# A nanobody against a YCII-related domain-containing protein

The target is a YCII-related domain-containing protein from a Bacteroidota bacterium.

Target sequence: MPHFLYLIKPVNDWSTGNFTEEEGRLMGEHFAYLKQKFDEGKVMMVGPCVDTTMGIGILETDTPEEAEEIGNNDPAVKAGIVTLEIKDYRVSLWRNSK

Starting nanobody, numbered sequentially along the chain: QVQLQESGGGLVQPGGSLRLSCAASGSTSSISAMGWYRQVPGKERELVATISRSGSRNFADSARGRFTISRGNAKNTVYLQMNNLKPEDTAVYYCWSLQYTPPPRATWGQGTQVTVSS

All structures and effects here are computed by comparing predicted interfaces, and none is measured.

## CDR3 and the target's aromatic residues

The first design carries p.Tyr100Met, in CDR3, where the tyrosine lies against target Trp14, Pro48 and Thr52. Computed binding goes up, and this becomes the template for further substitutions. Methionine keeps target Trp14 and Thr52 but trades Pro48 for Val50, which binder Ser32 now also touches. A flexible, nonpolar chain may settle more easily into this largely hydrophobic patch.

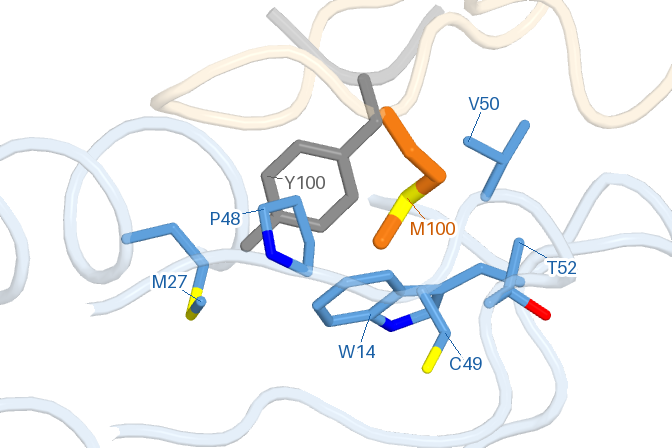
The p.Tyr100Met site near target Trp14, Pro48, Val50 and Thr52, with the old side chain gray, the new one orange and target residues blue. The close-ups each come from a single predicted structure, whose polar contacts are dashed; some don't hold up in repeat predictions, and the text doesn't count them.

Next comes p.Ser52Thr + p.Met100Tyr. The CDR2 serine only grazes target Ser15, while the methionine meets target Trp14, Val50 and Thr52. The pair is predicted to diminish binding, so the template stays. The new threonine is just as peripheral. The restored tyrosine reaches target Pro48 and Val50 but misses Trp14 and Thr52, and binder Ser32 loses target Val50. Undoing the earlier gain could explain the drop, though the threonine may contribute.

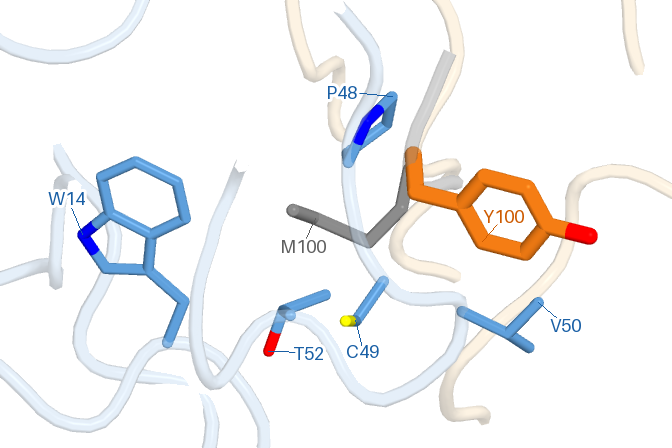
The p.Met100Tyr site with target Trp14, Pro48, Val50 and Thr52.

Further along CDR3, p.Pro102Ala replaces a proline resting on Phe31 of a target helix. Computed binding is essentially unchanged, and the substitution is not kept. Alanine makes the same contact, which suggests that the proline ring is dispensable.

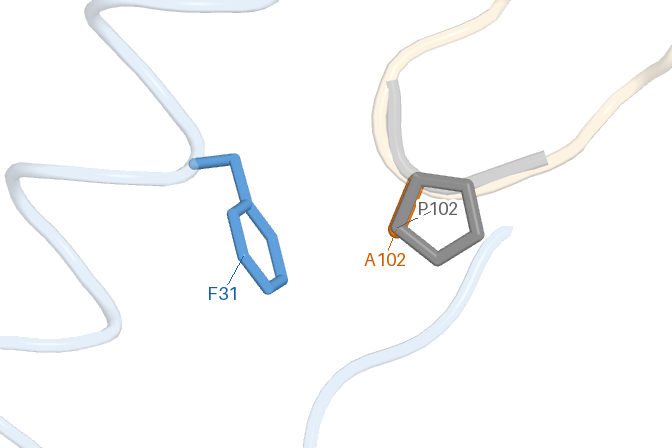
The p.Pro102Ala site beside target Phe31.

## CDR1, CDR2 and the middle of CDR3

In CDR1, p.Ile31Pro alters a residue that just brushes target Val50. The modelled interaction is about as strong as before, and the template stands. Proline has no lasting contact with the target, while binder Ser32 swaps its packing against target Val50 for a hydrogen bond to that residue's backbone. The isoleucine apparently supplies little.

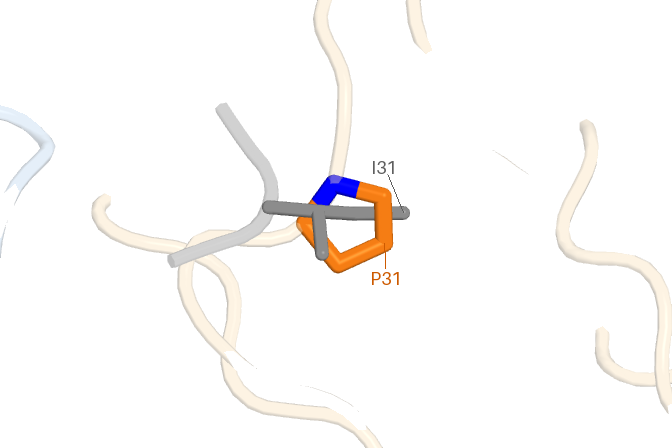
The p.Ile31Pro site, with no target residue near enough to be drawn.

The substitution p.Thr50His falls in CDR2, where the threonine sits against target Thr16. Computed binding goes down sharply, and the design is set aside. No reliable arrangement of the complex emerges, so there are no new contacts to read. The imidazole ring is plausibly too bulky for this spot.

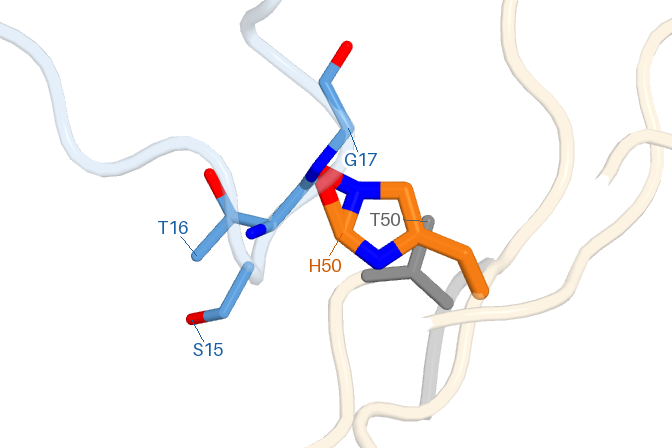
The p.Thr50His site with target Ser15, Thr16 and Gly17.

With p.Pro102Asp, the proline touching target Phe31 gives way to an acidic residue. This design is predicted to bind more tightly and becomes the template. Aspartate still lies against Phe31 and gains no partner, so the contacts do not explain the improvement. Since alanine made no difference, the cause is probably something about aspartate itself, perhaps its charge or its effect on loop shape.

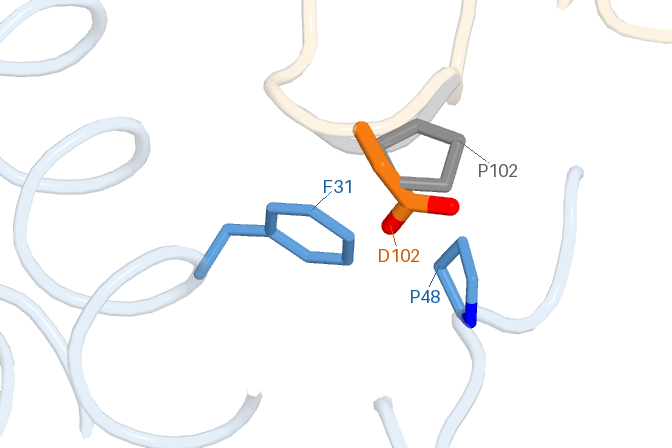
The p.Pro102Asp site with target Phe31 and Pro48.

The pair p.Ser52Asp + p.Trp96Ile changes the serine skimming target Ser15 and the CDR3 tryptophan covering target Gly17. The modelled interaction gets much weaker, and neither substitution is retained. The nanobody cannot be placed with confidence. Glycine leaves backbone exposed for a flat ring to cover, which isoleucine would do poorly, but the new charge near target Ser15 could also be responsible.

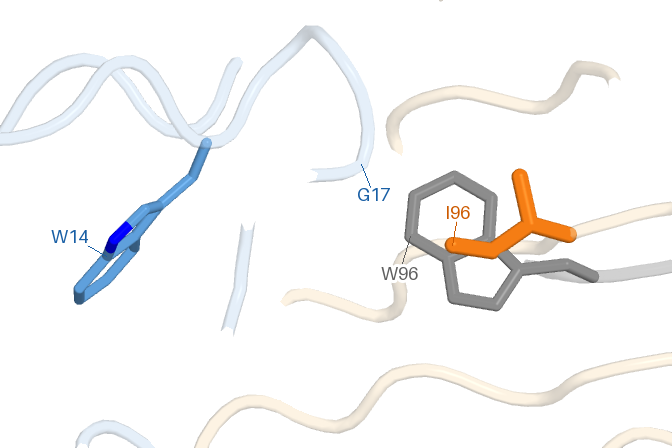
The p.Trp96Ile site with target Trp14 and Gly17.

In p.Arg53Leu + p.Leu98Val, the CDR2 arginine starts out against target Val50, and the CDR3 leucine against target Trp14 and Phe19. The design is predicted to bind more weakly and is dropped. Leucine at 53 keeps target Val50, whose backbone gains a hydrogen bond with binder Ser32. Valine at 98 keeps target Phe19 but loses Trp14. It may be too short to span both rings, although removing the arginine could matter too.

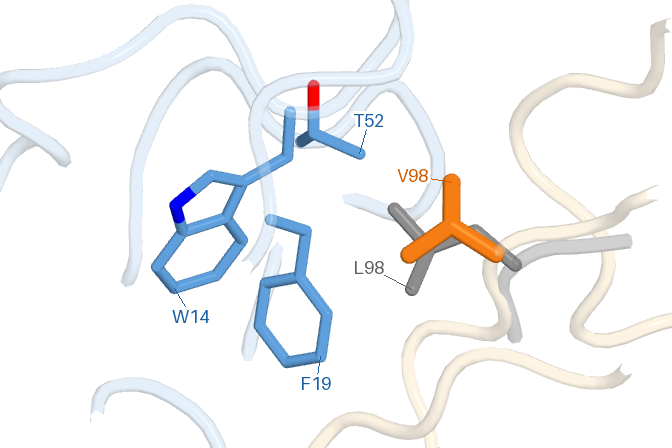
The p.Leu98Val site with target Trp14, Phe19 and Thr52.

## Facing the target's Val50 loop and Thr16

Back in CDR1, p.Ser32Trp replaces the small serine next to target Val50. A large fall in computed binding follows, leaving the template as it is. The model finds no convincing way to dock this variant. Most likely the target loop passes too close to admit an indole ring.

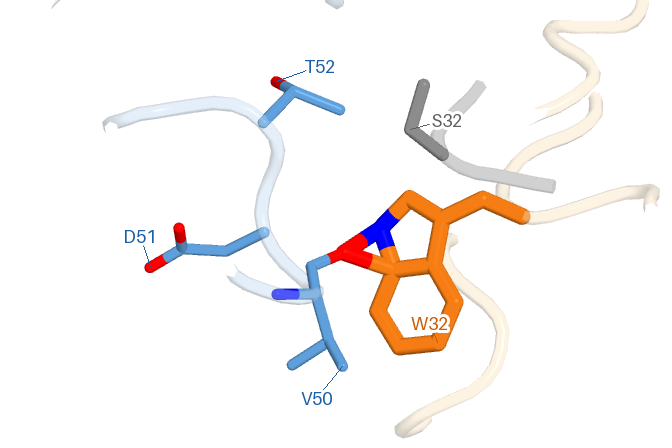
The p.Ser32Trp site with target Val50, Asp51 and Thr52.

Another design, p.Thr50Leu, revisits the binder threonine that meets target Thr16. It is predicted to diminish binding and is not adopted. Leucine still touches target Thr16, but binder Asn58 no longer does. Together with the histidine result, this suggests a snug site where a larger side chain disturbs its surroundings.

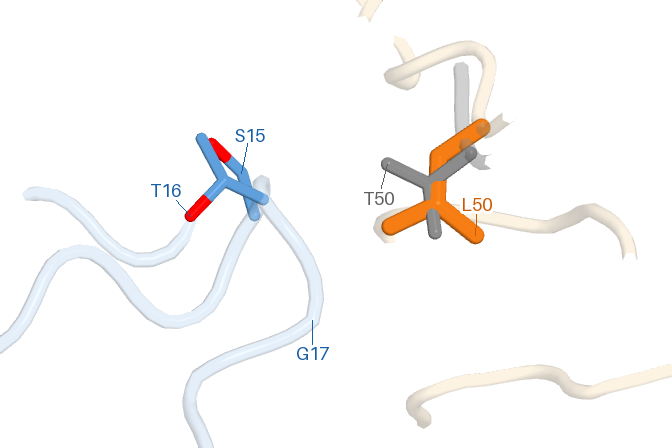
The p.Thr50Leu site with target Ser15, Thr16 and Gly17.

The combination p.Ser32Gly + p.Leu98Asp removes the serine side chain beside target Val50 and the leucine spanning target Trp14 and Phe19. It is predicted to bind far more weakly, and the template is unchanged. Its position on the target is uncertain. Burying a carboxylate against aromatic rings should be costly, and glycine may loosen CDR1, but the two effects cannot be separated.

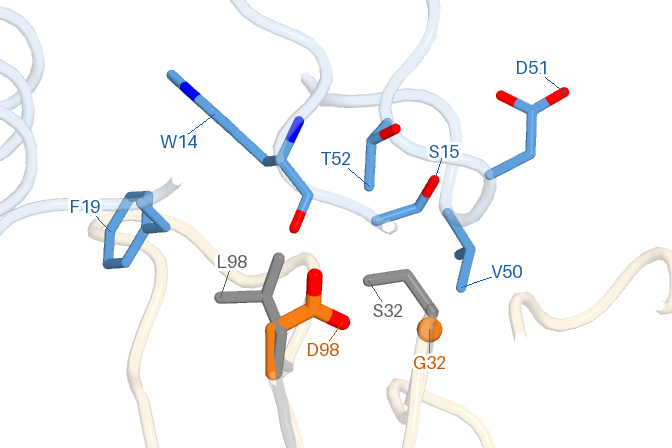
The p.Ser32Gly + p.Leu98Asp variant laid onto the template's pose, with target Trp14, Phe19, Val50 and Asp51.

In p.Ser32Ala + p.Arg57Thr, the same serine by target Val50 changes along with a CDR2 arginine that has no persistent target contact. The modelled interaction gets stronger, and both substitutions enter the template. Alanine lightly touches target Val50 and Thr52, while the new threonine stays clear of the target. These contacts offer little explanation. A methyl group may suit the confined space, or losing the arginine may help indirectly.

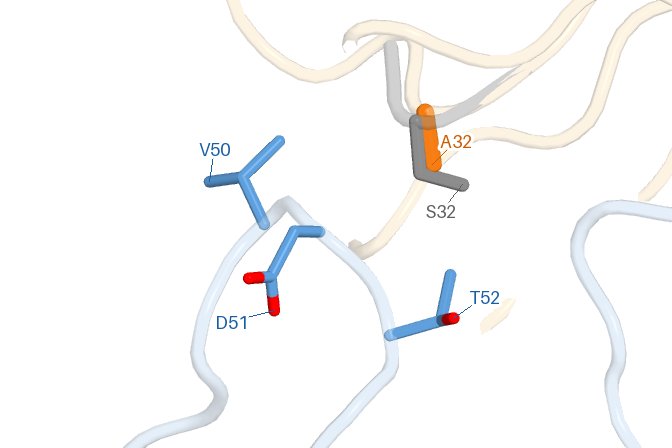
The p.Ser32Ala site with target Val50, Asp51 and Thr52.

Two arginines arrive with p.Ser30Arg + p.Thr50Arg, replacing a CDR1 serine at the fringe of target Val50 and the threonine against target Thr16. Computed binding drops steeply, and both are discarded. No dependable model of the complex results. Crowding at binder position 50 would fit the histidine and leucine results, though the arginine at 30 is not tested alone.

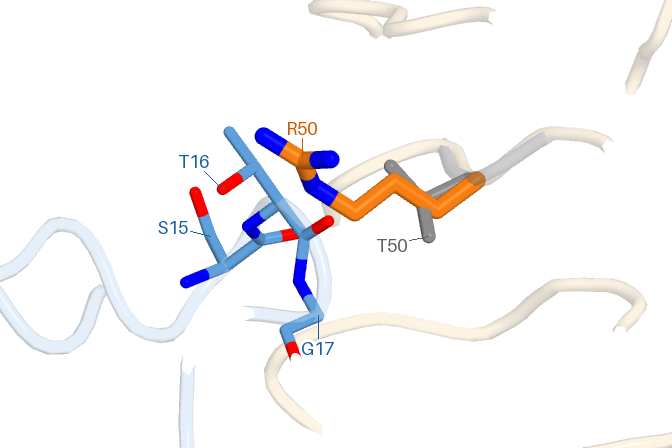
The p.Thr50Arg site, with the variant laid onto the template's pose, near target Ser15, Thr16 and Gly17.

## The CDR3 proline stretch and neighbouring loops

The design p.Met100Tyr + p.Pro103Val changes the methionine touching target Trp14, Val50 and Thr52 and the proline lying along target Met27 and Gly28. It is predicted to boost binding and becomes the template. Tyrosine recovers its original partners, target Trp14, Pro48 and Thr52, while valine instead meets target Phe31. Binder Ala32 and Arg53 both gain target Asp51, and binder Ala106 picks up target Phe19.

These scattered gains suggest that the nanobody reseats a little, perhaps because CDR3 is freer without the proline. Tyrosine fared worse than methionine earlier, so its value may depend on the surrounding residues; valine's share is not isolated.

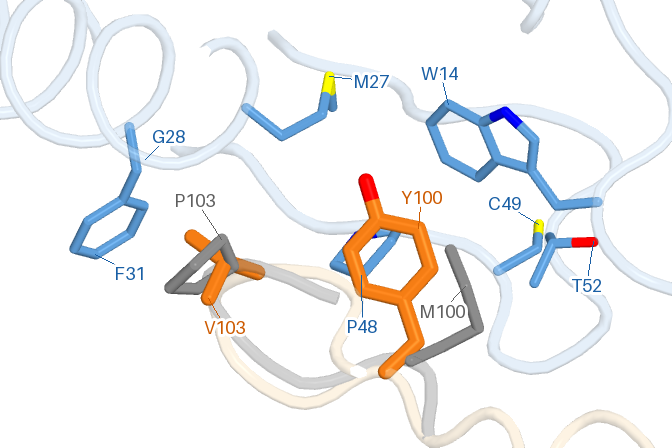
The p.Met100Tyr + p.Pro103Val sites with target Trp14, Met27, Gly28, Phe31, Pro48 and Thr52.

With p.Ala32Lys, a long, positive side chain replaces the alanine now resting on target Asp51. The design is predicted to bind much more weakly and goes no further. Lysine forms no salt bridge with Asp51, instead touching target Thr52 and hydrogen bonding to the backbone of target Val50. Binder Thr50 and Asn58 gain hydrogen bonds to the target Thr16 backbone, but binder Arg53 loses both target Val50 and Asp51. As with tryptophan, bulk seems to be the problem, and the extra hydrogen bonds do not compensate.

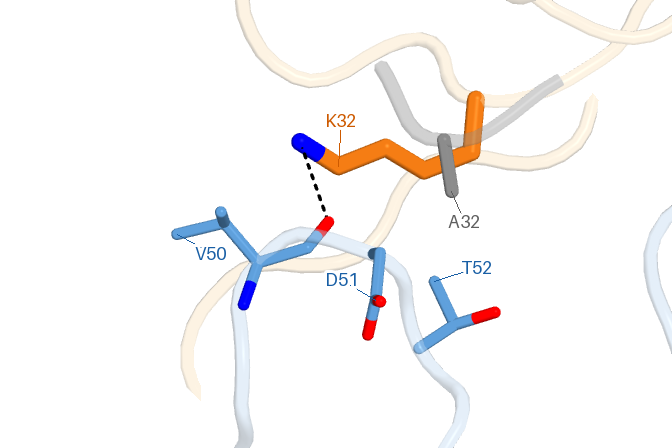
The p.Ala32Lys site with target Val50, Asp51 and Thr52.

One position earlier, p.Ile31Phe enlarges the binder residue that skims target Val50. Computed binding goes down, so isoleucine stays. Phenylalanine makes the same marginal contact, leaving the loss unexplained. Given that proline was tolerated, the larger ring may disturb CDR1 itself.

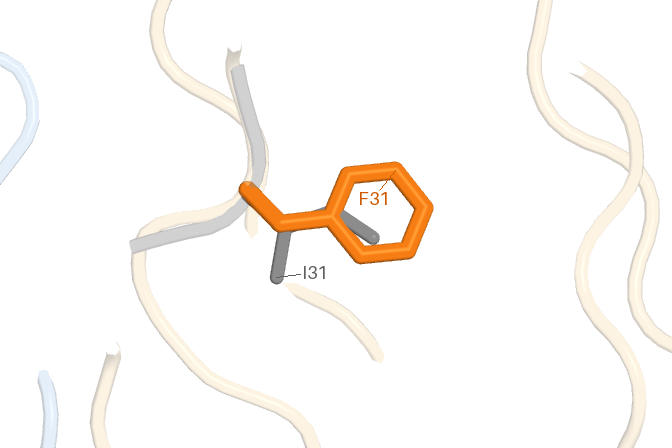
The p.Ile31Phe site, with no target residue close enough to be shown.

The substitution p.Pro104Ile replaces a CDR3 proline nestled among target Trp14, Phe19 and Met27. The modelled interaction gets weaker, and the proline is retained. Isoleucine keeps those partners, but binder Tyr100 loses target Trp14 and binder Val103 loses target Phe31. This proline probably holds the loop in a shape that presents its neighbours to the target.

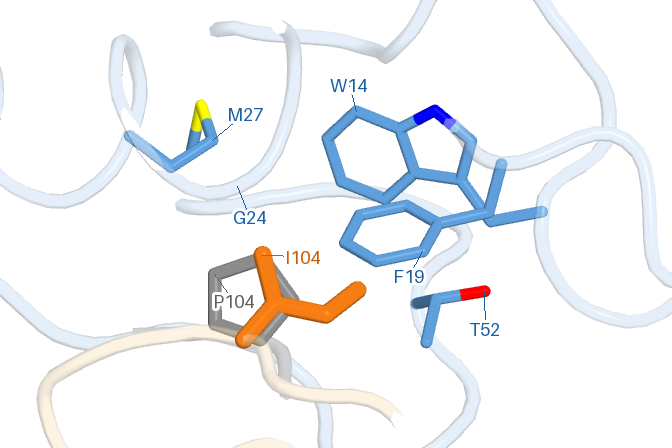
The p.Pro104Ile site with target Trp14, Phe19 and Met27.

In p.Ser52Thr + p.Val103Arg, the serine at the edge of target Ser15 changes together with the valine against target Phe31. The pair is predicted to diminish binding greatly and is not carried forward. Threonine again only brushes target Ser15. Arginine leaves target Phe31 and makes glancing contact with target Gly24 and Gly28, while binder Tyr100 adds target Cys49 and Val50. Losing nonpolar contact with the helix is a likely cause, but p.Ser52Thr appears in both this and an earlier weakened design and may share the blame.

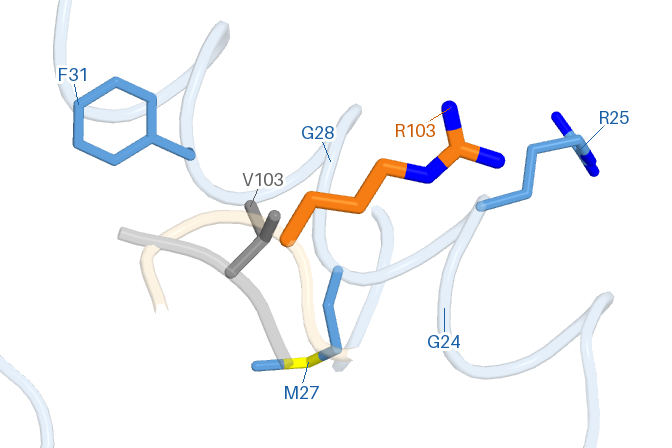
The p.Val103Arg site with target Gly24, Met27, Gly28 and Phe31.

## What the target asks of a binder

The best design carries p.Ser32Ala + p.Arg57Thr + p.Pro102Asp + p.Pro103Val, with position 100 back at its original tyrosine. It is predicted to bind much more tightly than the starting nanobody, and its interface is modelled with confidence.

Final sequence: QVQLQESGGGLVQPGGSLRLSCAASGSTSSIAAMGWYRQVPGKERELVATISRSGSTNFADSARGRFTISRGNAKNTVYLQMNNLKPEDTAVYYCWSLQYTDVPRATWGQGTQVTVSS

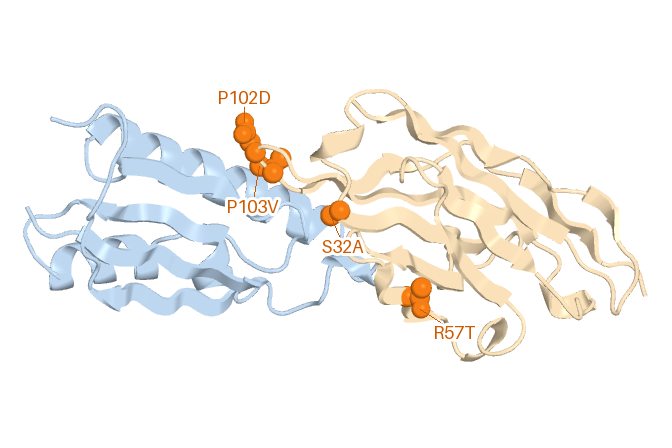
The final complex, with the target pale blue, the binder pale orange and side chains that differ from the start as orange spheres.

The predictions favor a largely nonpolar CDR3 surface over target Trp14, Phe19, Met27 and Phe31. Binder Leu98 spans the first two, Pro104 appears to set the loop's shape, and Ala106 adds contact with target Phe19. Position 100 takes methionine or tyrosine, depending on context. Against target Phe31, the preferred binder residues are aspartate at 102 and, alongside Tyr100, valine at 103.

Beside target Ser15 to Gly17, the predictions favor a compact threonine at binder position 50. Binder Ala33, Asn58 and Trp96 also meet this stretch, and framework Tyr37 hydrogen bonds to the target Gly17 backbone, though none of these four is tested alone. At the target's Val50–Asp51 loop, the preference is for alanine or serine at binder position 32, with binder Arg53 alongside.

The clearest things to avoid are bulk at binder positions 32 and 50, phenylalanine at 31 and isoleucine at 104. On the weaker evidence of paired substitutions, the predictions also discourage replacing binder Ser52 or Trp96, shortening Leu98, or putting aspartate at 98 or arginine at 103.